Designing a minibinder against an actinomycete methylated-DNA-[protein]-cysteine S-methyltransferase

The binder covers a surface formed by a helix and neighboring loops, where small and nonpolar side chains lie among several arginines. The target is an actinomycete protein containing a methylated-DNA-[protein]-cysteine S-methyltransferase DNA binding domain. All structures and binding effects here are computational predictions, not measurements.

Target sequence: MPEYAERVLGVAELIPSGRVMTYGDVAEWLAGEEPPSGEDPPGTGGRRTVGGPRQVGRVMALYGGAVPWWRVVRADGQFLPGSELRAMAHYREEGTPLREAARSAEGHVPRLDMRRARWDGSDPGAGG

Starting 63-residue binder: SRYARMMFERLKEFAKGYPGVNVLLKDDRLYIQAPGHPGIEFDPKDVEDAMDIVKELYSVIQQ

Initially, the binder's first two strands lie against the target's L80–P81 loop, and its E41 pairs with target R74. Binder H37 hydrogen-bonds to the backbone of target A61 and L62, while the binder's P38, third strand and second helix cover the target from R54 to W69. Each candidate is made from the current lead and compared with it. All mutations are in the binder.

The first candidate combines K26→R and V60→K, and predicted affinity holds about steady. On the first strand, R26 trades the lysine's contact with target P81 for a salt bridge to target E84. On the second helix, K60 rests against target L62 and Y63, which the valine only grazes. These contacts bring no clear net benefit, and the starting design remains the lead.

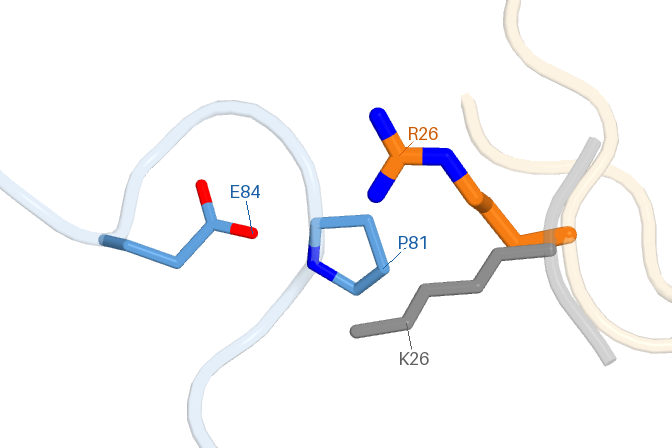
K26→R near target P81 and E84, with the old side chain in gray, the new one in orange and target residues in blue. Dashes in these pictures mark polar contacts in a single prediction; the text goes by what most predictions agree on, which may be fewer bonds.

In simulations of the complex, a candidate with Q33→L, P35→E, G36→W and V60→L binds far less favorably than the current lead. No reliable binding position emerges, and it is dropped. None of the original residues makes much contact, but P35 and G36 belong to the loop carrying binder H37 and P38. Replacing proline and glycine may reshape that loop, though no single mutation can be blamed.

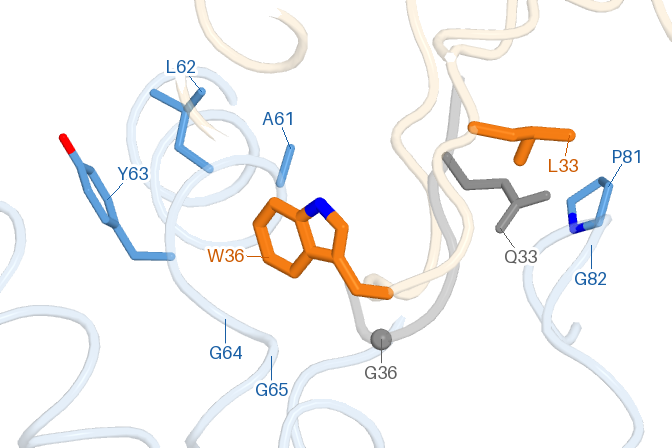
G36→W and Q33→L, with target A61 through G65, P81 and G82.

Together, Y31→H, P38→S, E41→M and E56→Q severely compromise predicted affinity. The model cannot place this candidate with confidence, and it is discarded. In the lead, Y31 hydrogen-bonds to target R74, P38 fits against target M60, G64 and W69, and E41 and E56 pair with target R74 and R58, respectively. Removing both acids while altering the other contacts plausibly takes away too much at once.

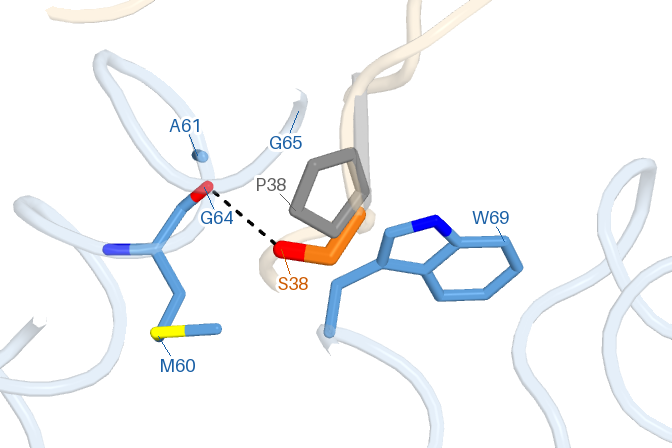
P38→S beside target M60, A61, G64, G65 and W69.

Under Y31→S and I40→L, predicted affinity goes down. The binding position becomes uncertain, and the lead is unchanged. Serine on the second strand is too short to reproduce the tyrosine's reach to target R74, L80 and P81. On the third strand, leucine branches differently from the isoleucine that sits against target G57, R58 and A61. Either change could be responsible.

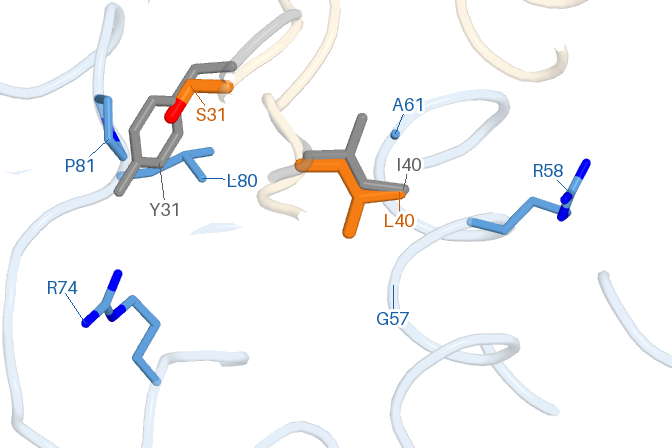
I40→L and Y31→S, with target G57, R58, A61, R74, L80 and P81.

In the modelled complex, the candidate with Y31→G and Q33→L binds far more favorably and becomes the current lead. Glycine gives up all the tyrosine's contacts, but L33 settles against target G82, which the glutamine only brushes. Binder E41 also lies more closely along target R74 and P81. A nonpolar side chain may suit the exposed backbone at the target's glycine, although the mutations are not tested separately. Evidently the Y31 hydrogen bond is dispensable in this setting.

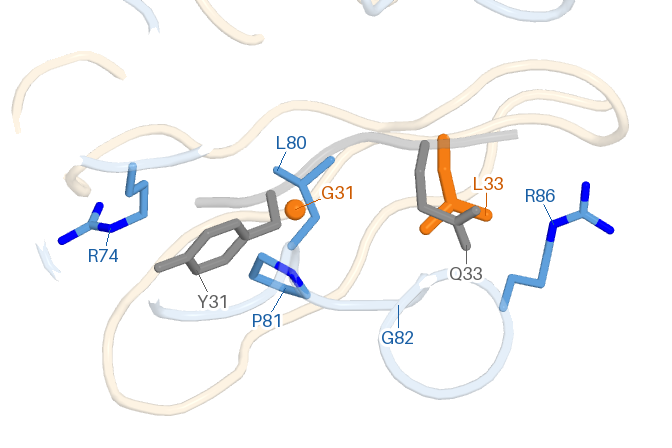
Q33→L and Y31→G, with target R74, L80, P81, G82 and R86.

The I53→F mutation boosts predicted affinity and is carried forward. From the second helix, isoleucine reaches only target R58, whereas phenylalanine also covers target A61 and L62. The broad ring probably fills the space between those nonpolar side chains and the arginine's hydrocarbon stem. Because this mutation is made alone, the gain can be assigned to it.

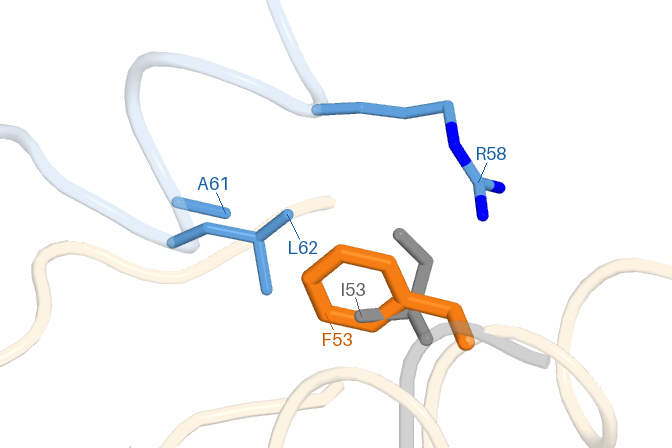
I53→F against target R58, A61 and L62.

Under E48→D, computed affinity is essentially unchanged. Neither acid at this second-helix position keeps up any contact with the target, so shortening the side chain while preserving its charge would be expected to matter little. The current lead keeps E48.

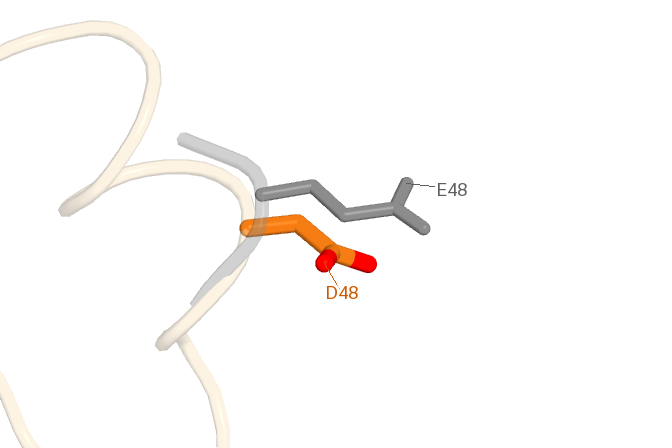
E48→D, with no target residue close enough to be drawn.

In simulations, the E41→R candidate binds far less favorably than the current lead. The third-strand glutamate forms a salt bridge with target R74, and arginine puts a positive charge beside that residue instead. R41 does pair with target D76 and touch target Q78 and P81, but this apparently cannot offset replacing attraction with repulsion. E41 stays.

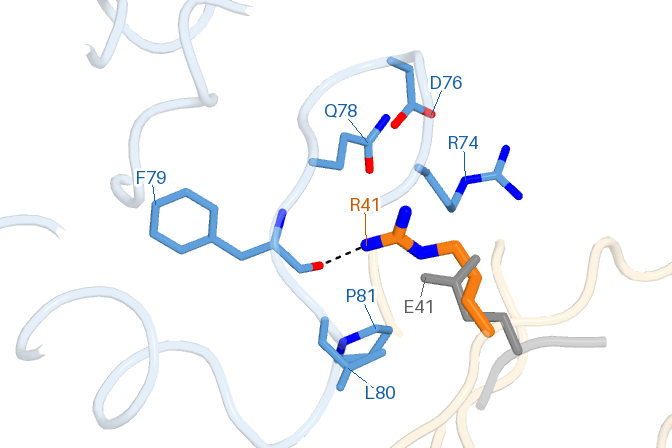
E41→R among target R74, D76 and Q78 through P81.

The combination of L24→F, F42→D, D49→I and E56→N sharply compromises predicted affinity. It yields no trustworthy complex and is set aside. In the lead, L24 touches target P81 and E56 pairs with target R58, while F42 and D49 only skim the target. Losing the salt bridge could matter, as could putting a charge in place of a phenylalanine that may support the binder's fold.

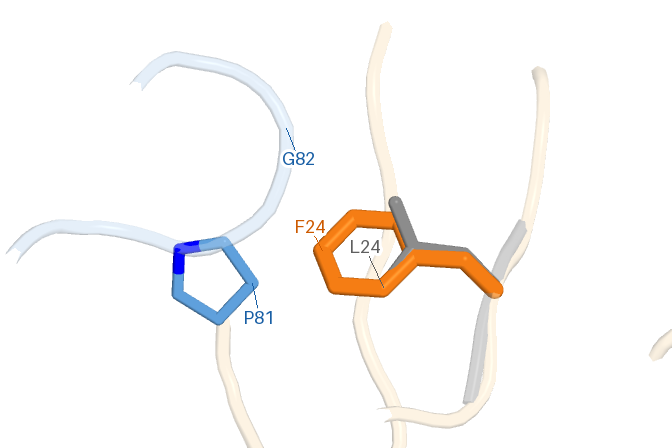
L24→F near target P81 and G82, with the variant laid onto the earlier design's pose.

Under L24→M, R29→K, E41→Q and L57→I, predicted affinity drops steeply, so none is kept. Some changes look harmless: M24 touches target G82 as well as P81, I57 still meets target L62, and K29 no longer holds a positive charge near target R74. Q41, however, lies against that arginine without forming a salt bridge. This is the likeliest cause given the E41→R result, though it is not isolated here.

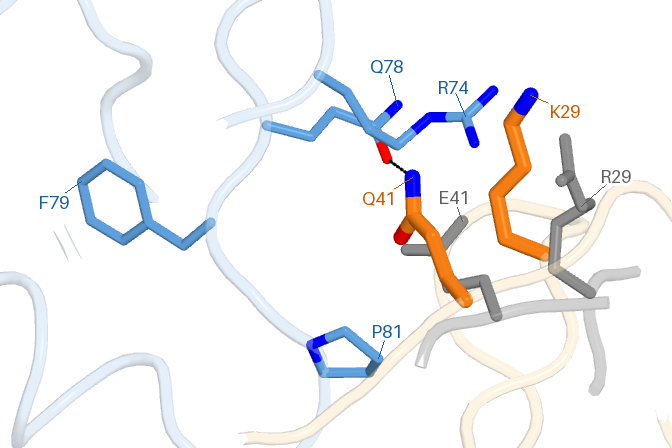
E41→Q and R29→K, with target R74, Q78, F79 and P81.

In the computed complex, the L57→T candidate binds far less favorably than the current lead. Leucine on the binder's second helix rests against target L62, which the shorter, more polar threonine scarcely reaches. The loss suggests that this nonpolar contact is important, although threonine's weaker preference for helices may contribute. L57 is retained.

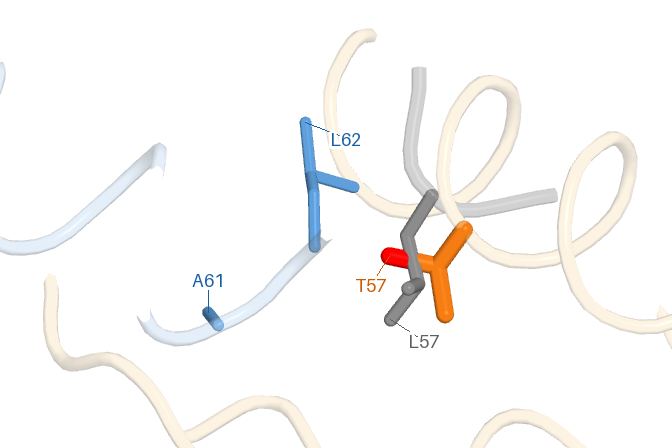
L57→T beside target A61 and L62.

The P38→E mutation greatly compromises predicted affinity and is rejected. The loop proline nestles among target M60, A61, G64, G65 and W69. Glutamate keeps only W69 from that group, while adding a hydrogen bond to target S83 and a salt bridge to target R86. Binder D46 also pairs with target R54. These polar links seem a poor exchange for a compact ring that fits the hollow and stiffens the loop.

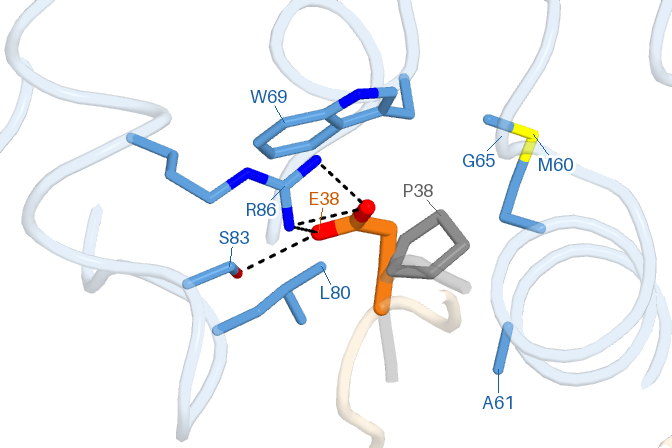
P38→E, with target M60, A61, G65, W69, L80, S83 and R86.

Under K26→P, I40→L, F42→W and D49→T, predicted affinity falls a long way. No dependable pose is found, and the lead stands. Proline removes a lysine that, in the current lead, touches target P81 and pairs with target E84, and it may also disrupt the first strand. I40→L again alters the side chain facing target G57, R58 and A61, but its share of the loss is unknown.

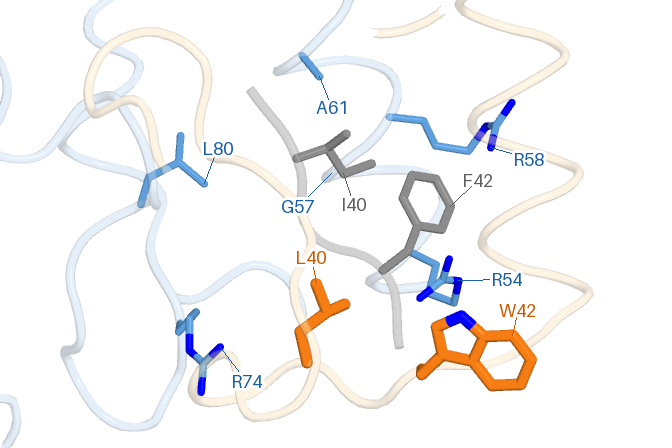
I40→L and F42→W near target R54, G57, R58, A61, R74 and L80, with the variant laid onto the earlier design's pose.

In simulations, the candidate with I40→H and F53→L binds far less favorably than the current lead and is not pursued. H40 still meets target G57 and A61 but loses target R58. L53 touches the same target residues as phenylalanine, presumably with less surface. Both changes may loosen the nonpolar fit around the target helix, and a salt bridge from binder D46 to target R54 does not rescue it.

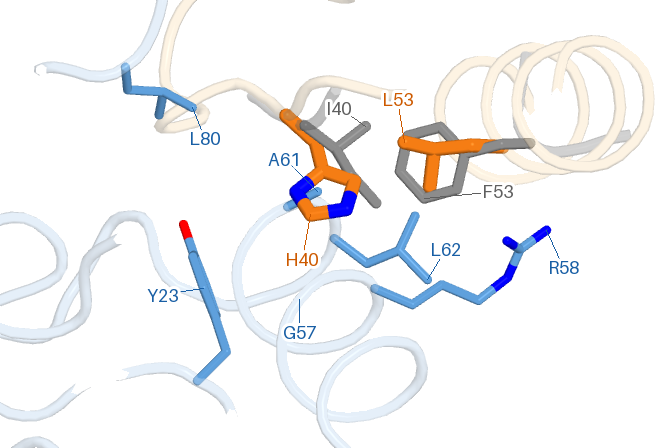
I40→H and F53→L, with target Y23, G57, R58, A61, L62 and L80.

The pairing of L33→A and F53→D heavily compromises predicted affinity. The model finds no convincing arrangement, and both mutations are dropped. Alanine shortens the side chain that reaches target G82. Aspartate might seem a match for target R58, but it replaces a ring that also covers target A61 and L62, where a charge is probably costly to bury.

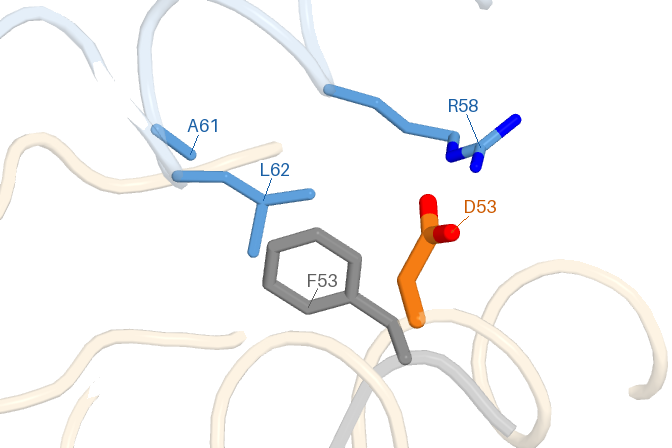
F53→D near target R58, A61 and L62.

Under R29→Y and P38→F, predicted affinity goes down sharply. The docking is unresolved, and the lead is unchanged. Tyrosine removes a positive charge near target R74, which should help in principle. Phenylalanine, though, may be too bulky for the proline's seat by target M60 and W69. Taken with P38→E, this suggests that the site favors proline's shape, and that nonpolar character alone may not suffice.

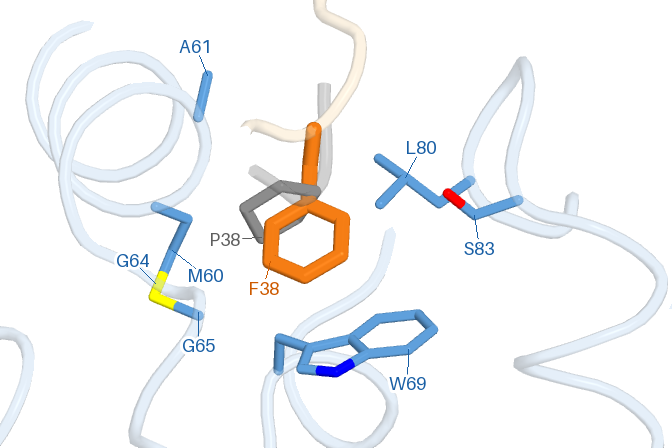
P38→F, with target M60, A61, G64, G65, W69, L80 and S83.

In the modelled complex, the candidate with M6→E, G31→Y, V47→I and E48→D binds more favorably and becomes the current lead. The restored Y31 hydrogen-bonds to target R74 and lies against target L80 and P81, while the other mutated positions have no lasting target contact. Elsewhere, binder D49 pairs with target R58, V60 meets target L62, and R29 no longer crowds target R74, although small contacts from P38 and E41 are lost. Tyrosine is a plausible contributor but is not isolated. Its return hints that the earlier gain owed more to L33 than to G31.

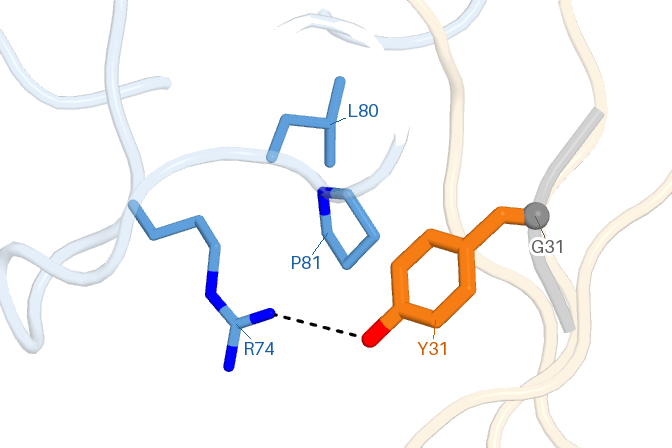
G31→Y beside target R74, L80 and P81.

Together, K26→Q, F42→I, D49→N and F53→R badly compromise predicted affinity. The candidate has no well-defined pose and is discarded. Asparagine removes the charge with which D49 now pairs with target R54 and R58, and arginine at position 53 would put a positive charge where the ring covers target R58. Both plausibly hurt, though the accompanying mutations may contribute.

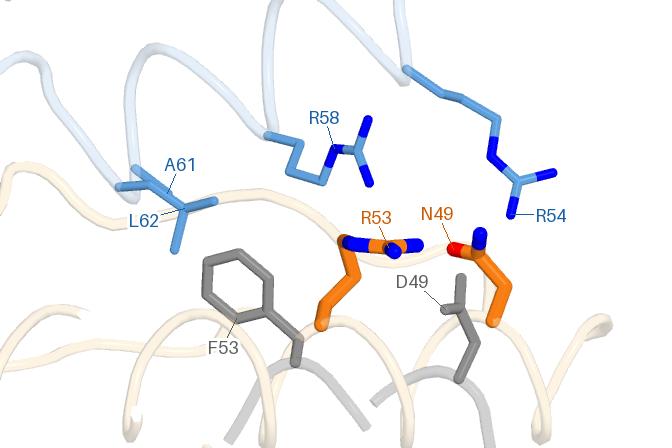
F53→R and D49→N, with target R54, R58, A61 and L62.

The best design overall differs from the start by M6→E, Q33→L, V47→I, E48→D and I53→F. It is predicted to bind far more favorably than the starting design, with a confidently modelled interface.

Final sequence: SRYAREMFERLKEFAKGYPGVNVLLKDDRLYILAPGHPGIEFDPKDIDDAMDFVKELYSVIQQ

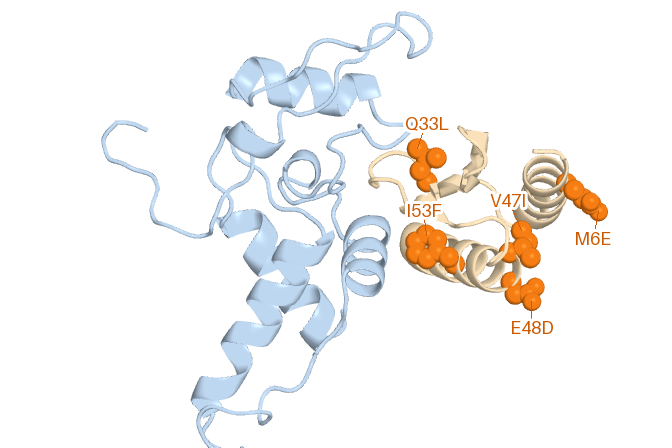
The whole final complex, with the target in pale blue, the binder in pale orange and side chains that differ from the start as orange spheres.

The predictions favor a binder that combines close nonpolar contact with acids facing the target's arginines. The clearest support is for binder F53 over target R58, A61 and L62, L57 against target L62, P38 in the hollow by target M60 and W69, and E41 paired with target R74. Less directly, they favor binder I40 against the target helix, L33 at target G82, and acids at positions 49 and 56 for target R54 and R58. Binder Y31 fits well by target R74 and P81 but is not essential, and the backbone hydrogen bonds from binder H37 remain untested.

The predictions disfavor positive charge beside the target's arginines, smaller or polar replacements in the nonpolar cluster, and changes to binder P38. New salt bridges do not make up for losing the fit or charge pairing at these central positions.